Client: How does this minibinder sit on its target, a phage integrase N-terminal SAM-like domain-containing protein from Bacillus?

Target: MNFKTWLKNEGKREQTIQVYVRSVRQFMEWLQISHERNWNPDEISAKVIHEWIHHMQTIEKVAKPTINKRIASLKVYWSYLIEQCISQPKNGSFQS

Starting design: ETLLEIARKFLDAAFALLASDGENRSEAKRAIYELAKEFYKYYEKNGDPEKYFRVFRLIISLV

Computed backbone of the complex, before any changes:
């Protein structure tokens, strides 16, 4: 189940869903540009997230409340990833 | 469900640590240590190391 569908099943309103999906996309796009590689979620560290916060503060000039909302969106995305891990069948979940 | 509840608390603590300014870092670190111990107890009790390990990896990288 993808993140957007999961948010709908969680009963989130469309505006809220759009904010979460956009914030996660902005983070993933920043990762691609800044670090020039594909990232698994379990490779993303607090240091990387702090680098993104710094970029938003200094380059994009994003207001702190907006930055906080974007970080909260990442937490919601990690909640989704955790639920996907827990819901997967034991030995049927791996793909090469 | 017990694993999901523990994992959510662990995630909350990890993001609190990420956002901490130093006054709350000691408390956040202590909370993370206690939650890691609860995670290990869940593994011992349920015997499903794959789910435990995958969930733990997602959260511990943020600490």
């Amino acid at each position: 189940m993808n993140f957007k569908t999961w948010l709908k099943n969680e009963g989130k309103r469309e505006q809220t869903i759009q904010v979460y999906v956009r914030s996660v996309r902005q983070f993933m796009e920043w990762l691609q540009i800044s670090h020039e590689r594909n990232w698994n979620p379990d490779e993303i560290s607090a240091k990387v997230i702090h680098e993104w916060i710094h970029h938003m503060q200094t380059i994009e000039k994003v207001a702190k409340p907006t930055i906080n909302k974007r970080i909260a969106s990442l937490k919601v995305y990690w909640s989704y990833l955790i639920e996907q891990c827990i819901s997967q069948p034991k030995n049927g979940s791996f793909q090469s | 469900e017990t694993l999901l509840e523990i994992a959510r608390k662990f995630l909350d603590a990890a993001f609190a640590l990420l956002a901490s300014d130093g006054e709350n870092r000691s408390e956040a670190k202590r909370a993370i240590y206690e939650l890691a111990k609860e995670f290990y107890k869940y593994y011992e009790k349920n015997g499903d190391p794959e789910k435990y390990f995958r969930v733990f990896r997602l959260i511990i990288s943020l600490v």

Consultant: Binder helices 1 and 3 lay hydrophobic side chains against the target's helices, around Trp78, Ile82 and Ile86, with salt bridges alongside. All structures and binding effects here are computed, and only experiments could confirm them. Each round alters the template, the best binder so far, initially the starting design.

Client: The binder's Leu18 touches target Ala46, Ile49 and His50, while Leu58 meets target Pro41, Asp42, Leu81 and Ile82. L18Q+L58Y: good idea or bad?

Consultant: Bad; predicted binding drops sharply, and no reliable pose emerges. Both leucines occupy largely hydrophobic patches, which may tolerate a polar amide or bulky phenol poorly.

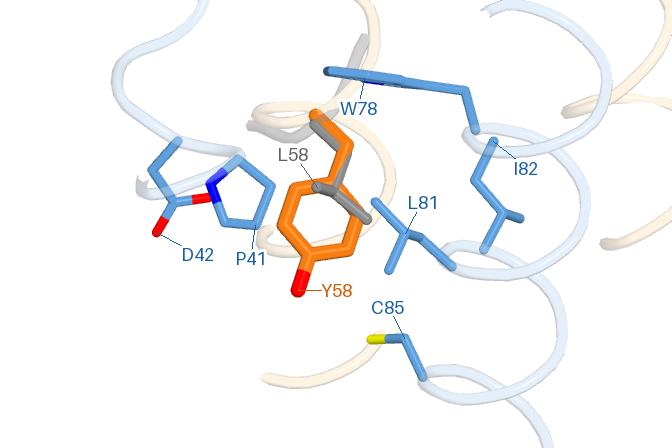
L58Y near target Pro41, Asp42, Leu81 and Ile82, with the old side chain gray, the new one orange and target residues blue. Dashes in these pictures mark polar contacts in a single prediction; the text follows the consensus of the predictions, so the two can differ.

Client: Phe15 rests against target Ile71, Leu74 and Lys75, while Arg54 and Ser61 hydrogen-bond to target Gln88 and Ile44, respectively. What does F15K+R54H+S61H do?

Consultant: Predicted binding becomes far weaker, with no dependable placement. Replacing a ring with a positive charge beside target Lys75 is a plausible cause, though either histidine could contribute.

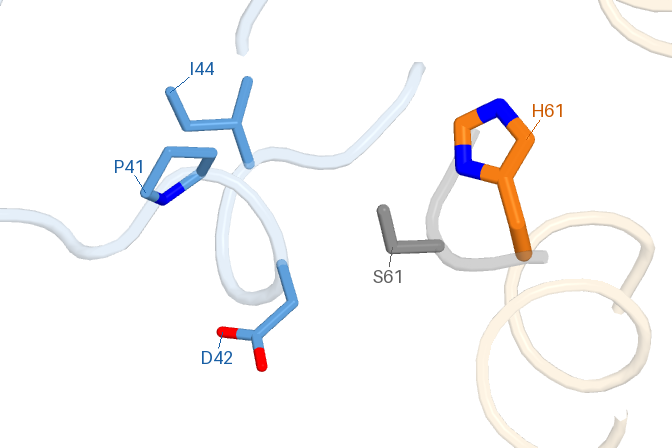
S61H, overlaid on the template's pose, near target Pro41, Asp42 and Ile44.

Client: Leu11 touches target Lys75, Trp78, Ser79 and Ile82, Arg57 pairs with target Asp42, and Leu62 meets target Trp78. Is predicted binding diminished in L11I+R57I+L62A?

Consultant: Yes, greatly, and the pose is uncertain. Reshaping one leucine and shortening another may uncover the target's tryptophan, while isoleucine cannot form a salt bridge.

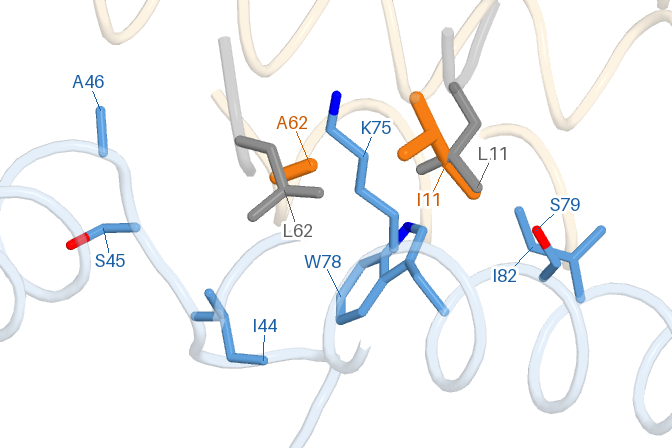
L11I and L62A near target Lys75, Trp78 and Ile82.

Client: Might L11I+R54K+L58F be expected to bind more poorly? It replaces two leucines touching target Trp78 and the arginine bonded to target Gln88.

Consultant: Yes, poorer binding is expected. Ile11 loses target Lys75 and Ser79, Lys54 loses the Gln88 bond, and Phe58 lacks the backbone hydrogen bond to Trp78. Even these conservative substitutions seem to loosen the fit.

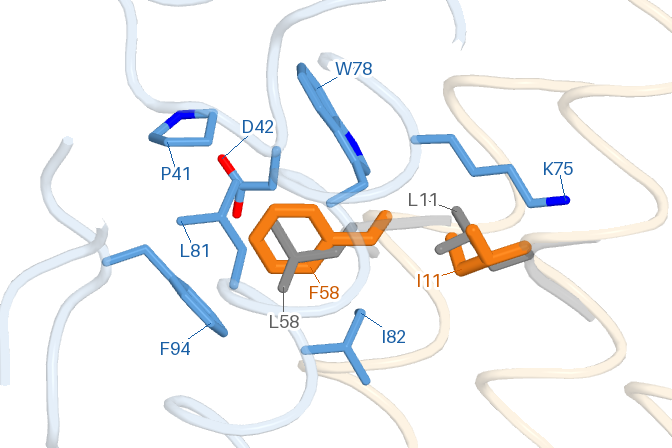
L58F and L11I near target Trp78, Leu81 and Ile82.

Client: Glu1 only grazes target Ile86, and Glu50 brushes target Lys90 and Asn91. Is E1G+E50R a good idea?

Consultant: No, predicted affinity drops. Gly1 makes no lasting contact, and Arg50 still brushes target Lys90. Like charges might repel there, but such faint contacts explain little.

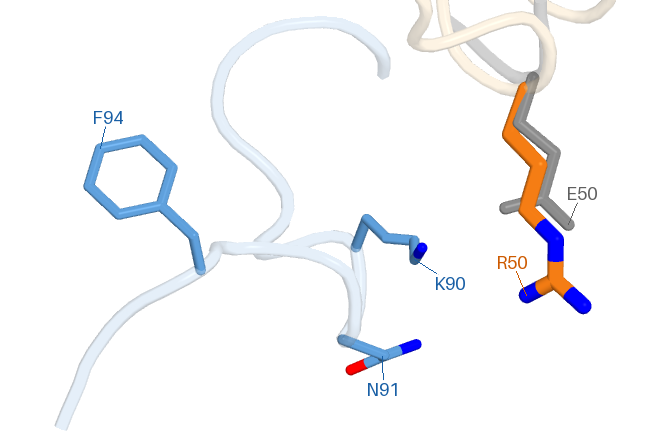
E50R near target Lys90, Asn91 and Phe94.

Client: What follows from E1Y+L4F+L58M? Besides that marginal glutamate, it replaces Leu4, against target Glu83 and Ile86, and Leu58, against target Leu81 and its neighbors.

Consultant: Modelled binding becomes weaker. Tyr1 has no stable partner, yet Phe4 adds target Ile82, and Met58 keeps leucine's contacts and adds target Cys85. The contacts don't explain the decline; touching more need not mean fitting better.

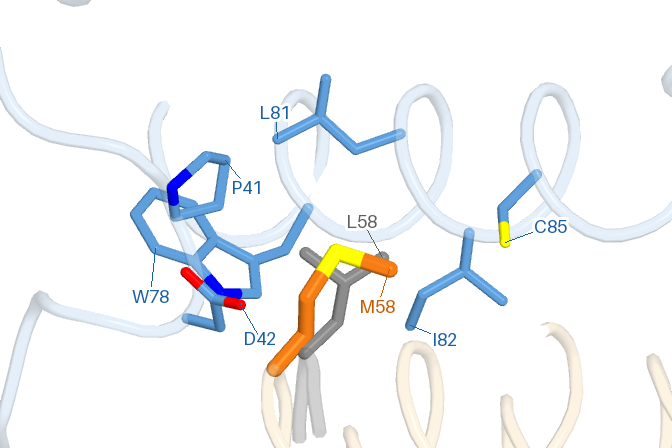
L58M near target Pro41, Leu81, Ile82 and Cys85.

Client: Arg8 and Asp12 form salt bridges with target Glu83 and Lys75, respectively. Does R8H+D12F diminish predicted binding?

Consultant: Yes, severely, leaving no trustworthy pose. Phenylalanine is uncharged and histidine mostly so, which probably costs helix 1 its charge pairing with the target.

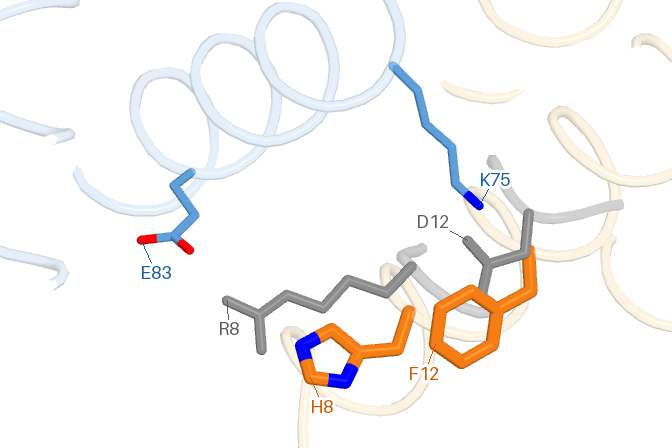
D12F and R8H, overlaid on the template's pose, near target Lys75 and Glu83.

Client: Arg8 pairs with target Glu83, Arg57 with target Asp42, and Leu58 sits against target Pro41, Leu81 and Ile82. Should R8N+R57I+L58H bind more poorly?

Consultant: Yes, that is the prediction. Both salt bridges disappear, although Asn8 hydrogen-bonds to target Ser79 and Ile57 still touches Asp42. His58 gives up leucine's packing partners for target Cys85. Lost charge pairing and poorer hydrophobic coverage may both matter.

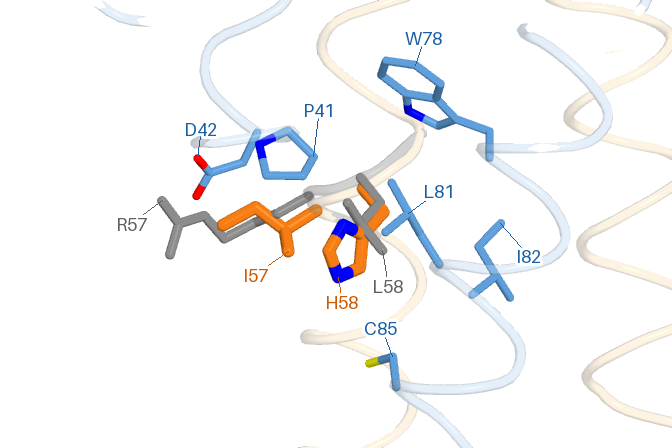
L58H and R57I near target Asp42, Leu81 and Cys85.

Client: Arg54 touches target Cys85 and Gln88, Val55 target Ile82 and Ile86, and Leu58 the patch around target Leu81. R54S+V55K+L58A: good or bad?

Consultant: Bad; computed affinity falls steeply, and the binder finds no convincing position. Shortening two side chains while putting a charge against the target's isoleucines probably disrupts helix 3's packing.

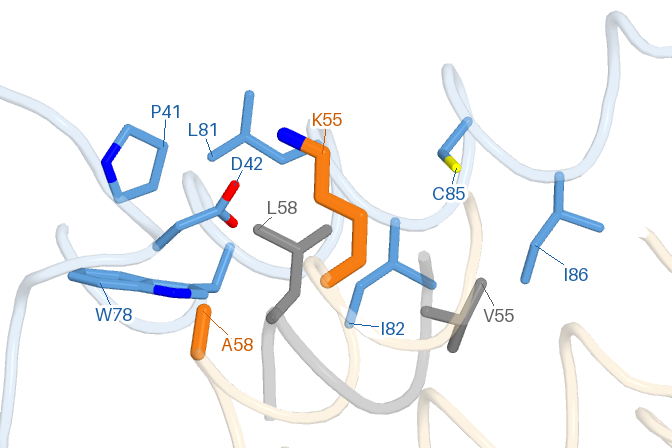
L58A and V55K near target Leu81, Ile82 and Ile86.

Client: Asp12 pairs with target Lys75, and Glu50 skims target Lys90 and Asn91. What consequence does D12F+E50D have?

Consultant: Predicted binding becomes much weaker. Phe12 lies against Lys75 without a salt bridge, the binder's Leu11 loses that lysine, and Asp50 just grazes target Phe94. Both D12F variants fare badly, suggesting the negative charge matters, though neither isolates it.

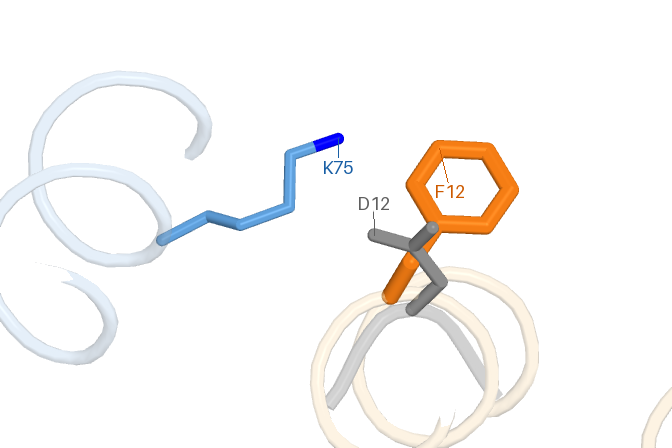
D12F beside target Lys75.

Client: Glu1 is at the fringe of target Ile86, and Arg57 pairs with target Asp42. Is modelled binding diminished in E1K+R57F?

Consultant: No, it is about the same, so the template stays. Lys1 has no regular partner, and Phe57 merely brushes Asp42. That salt bridge appears dispensable, so its loss may not explain the earlier R57I results.

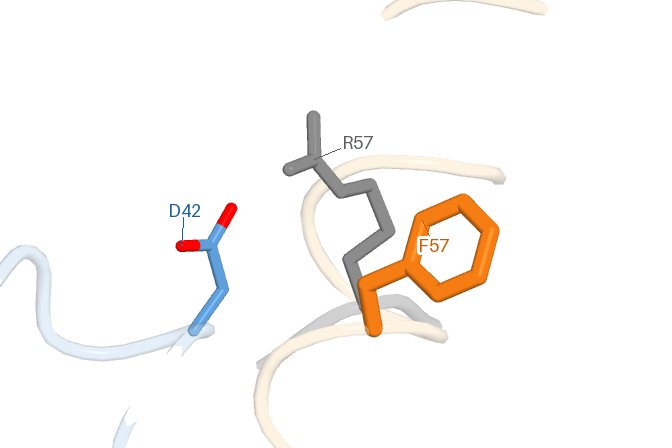
R57F beside target Asp42.

Client: Lys29, in helix 2, has no lasting target contact, while Val55 touches target Ile82 and Ile86. Might K29M+V55A bind more poorly?

Consultant: No; it should bind better, and both substitutions enter the template. Ala55 retains only Ile86, and Met29 stays off the interface. Alanine's small size and preference for helices could help, but the contacts don't explain the gain or show which substitution supplies it.

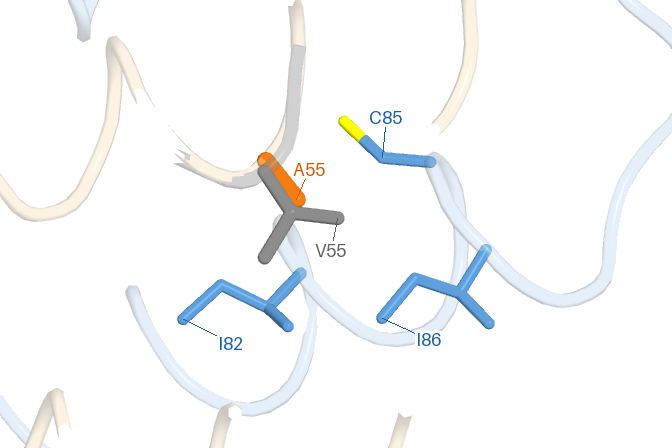
V55A near target Ile82, Cys85 and Ile86.

Client: Leu3 touches target Ile86, Phe15 target Ile71, Leu74 and Lys75, and Leu18 target Ala46, Ile49 and His50. Is L3N+F15Y+L18E a good idea?

Consultant: No; predicted affinity plunges, and no credible pose remains. Each substitution brings polarity to a hydrophobic contact, where shedding water is probably costly.

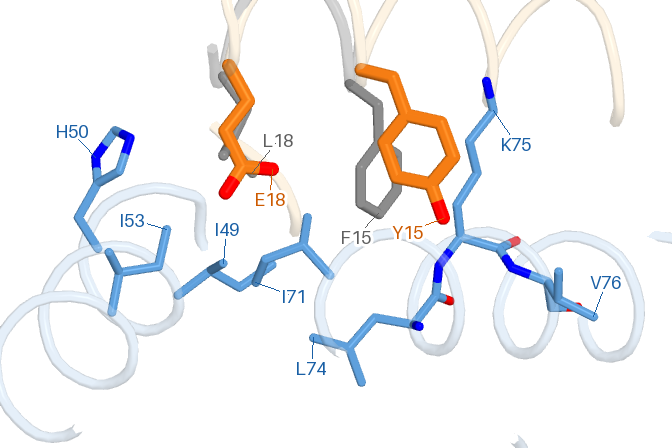
L18E and F15Y, overlaid on the template's pose, near target Ile49, His50, Ile71 and Leu74.

Client: Leu4 meets target Glu83 and Ile86, Phe15 covers target Ile71 and Leu74, and Lys51 hydrogen-bonds to target Ile86's backbone. What effect does L4Y+F15E+K51L have?

Consultant: Modelled binding becomes far weaker, with the placement unresolved. Glutamate likely suits that nonpolar patch poorly, and leucine's side chain cannot donate a hydrogen bond. Tyrosine's share is unclear.

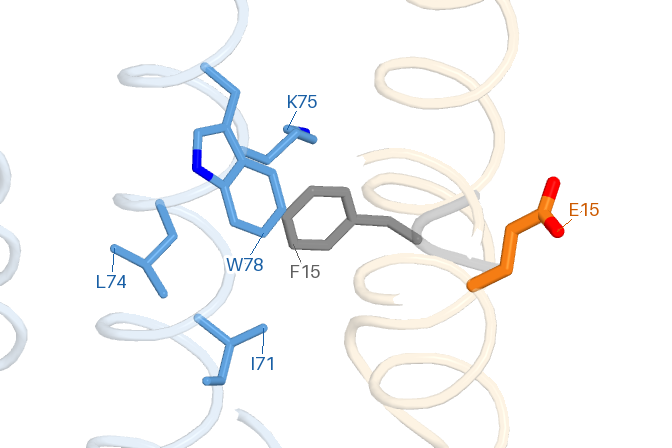
F15E near target Ile71, Leu74, Lys75 and Trp78.

Client: Pro49, in a binder loop, makes no sustained contact, while Lys51 and Ser61 bond to the target backbone at Ile86 and Ile44, respectively. Is predicted binding diminished in P49N+K51R+S61R?

Consultant: No; it is enhanced, and all three join the template. Arg51 hydrogen-bonds to the target backbone at Cys85 and Gln88, and Arg61 at Asp42 and Glu43, while Asn49 stays clear. The binder's Arg54 gains a salt bridge to target Asp42 and Leu62 reaches target Ser45, though Leu58 loses target Ile82. Arginine's reach and multiple donors plausibly secure both ends of helix 3, but no substitution is tested alone.

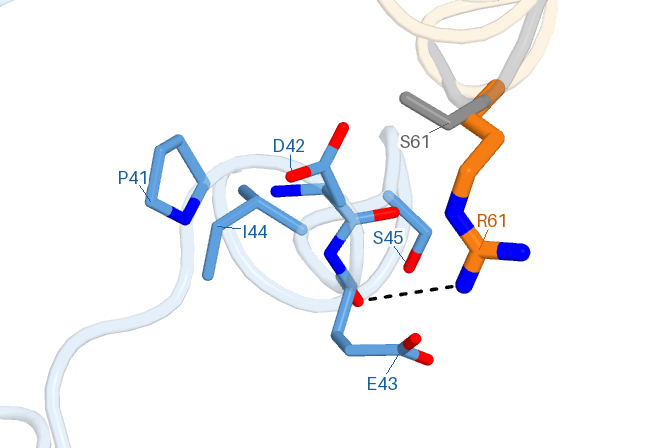
S61R near target Asp42, Glu43 and Ile44.

Client: Leu11 lies against target Trp78 and its neighbors, Arg51 bonds to target Cys85 and Gln88, and Tyr52 touches target Ile86. Might L11G+R51M+Y52S bind more poorly?

Consultant: Yes, much poorer binding is expected. Gly11 only skims target Lys75 and Trp78, Met51 touches Cys85 without hydrogen bonding, and Ser52 loses Ile86. The binder's Phe10 and Phe15 now reach Trp78, apparently without making up for those losses.

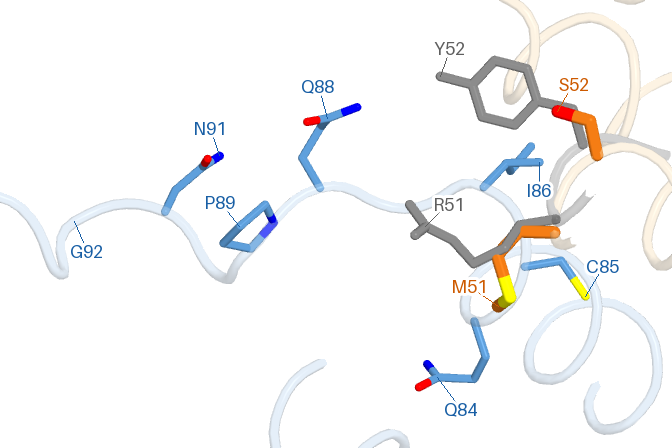
R51M and Y52S near target Cys85, Ile86 and Gln88.

Client: Neither Leu17 nor Asp48 keeps contact with the target. L17Y+D48G: good idea or bad?

Consultant: Neither, really. Predicted binding holds roughly steady, and the template is unchanged. Both new residues stay off the interface, and small shifts elsewhere may cancel: target Ile82 gains the binder's Ala55 and Leu58 but loses Leu11.

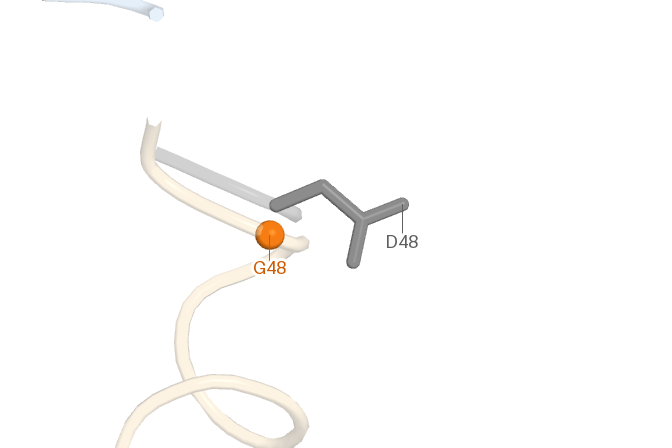
D48G, with no target residue close enough to be drawn.

Client: Arg57 now only brushes target Asp42, and Leu62 touches target Ser45 and Trp78. What comes of R57A+L62K?

Consultant: Predicted binding becomes far weaker, without a reliable pose. Since position 57 tolerated phenylalanine earlier, the likelier cause is replacing the leucine beside target Trp78 with a charged residue.

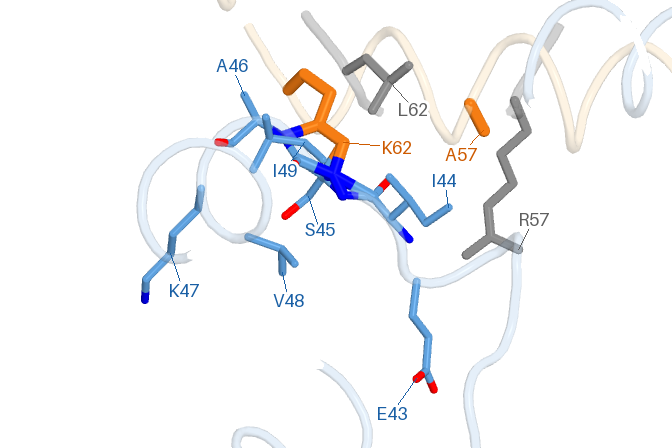
L62K and R57A near target Ile44, Ser45 and Ala46.

Client: Which design comes out best overall?

Consultant: The one carrying K29M+P49N+K51R+V55A+S61R, which has a confidently modelled interface and is predicted to bind better than the start.

Final design: ETLLEIARKFLDAAFALLASDGENRSEAMRAIYELAKEFYKYYEKNGDNERYFRAFRLIIRLV

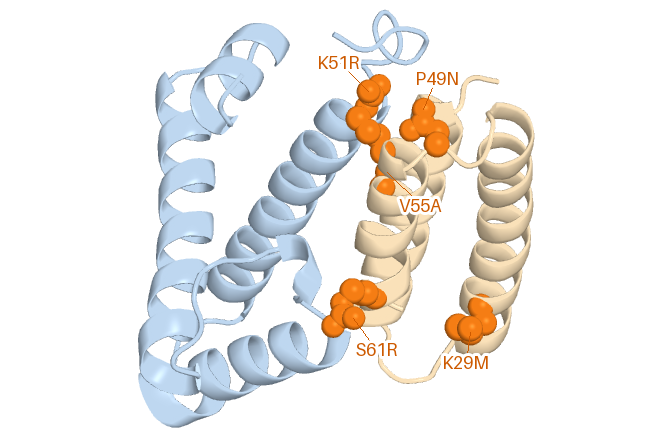
The whole final complex, with the target pale blue, the binder pale orange and side chains that differ from the start as orange spheres.

Client: So what does this target want from a binder?

Consultant: The predictions favor a closely fitted hydrophobic face: Leu11 and Leu62 against target Trp78, Phe15 against target Ile71 and Leu74, Leu18 against target Ile49, and Leu58 against target Pro41 and Leu81. The binder's Leu3, Leu4, Tyr52 and small Ala55 surround target Ile86. Around that face, they favor Arg8 opposite target Glu83, Asp12 opposite target Lys75, Arg54 opposite target Asp42, and Arg51 and Arg61 donating hydrogen bonds to the target's backbone. Position 57 looks more flexible.

Because the substitutions come in groups, each preference is an inference. The predictions argue against adding charge or polarity to the hydrophobic face, shrinking or reshaping its leucines, removing helix 1's salt bridges, and putting a nonpolar side chain at position 51.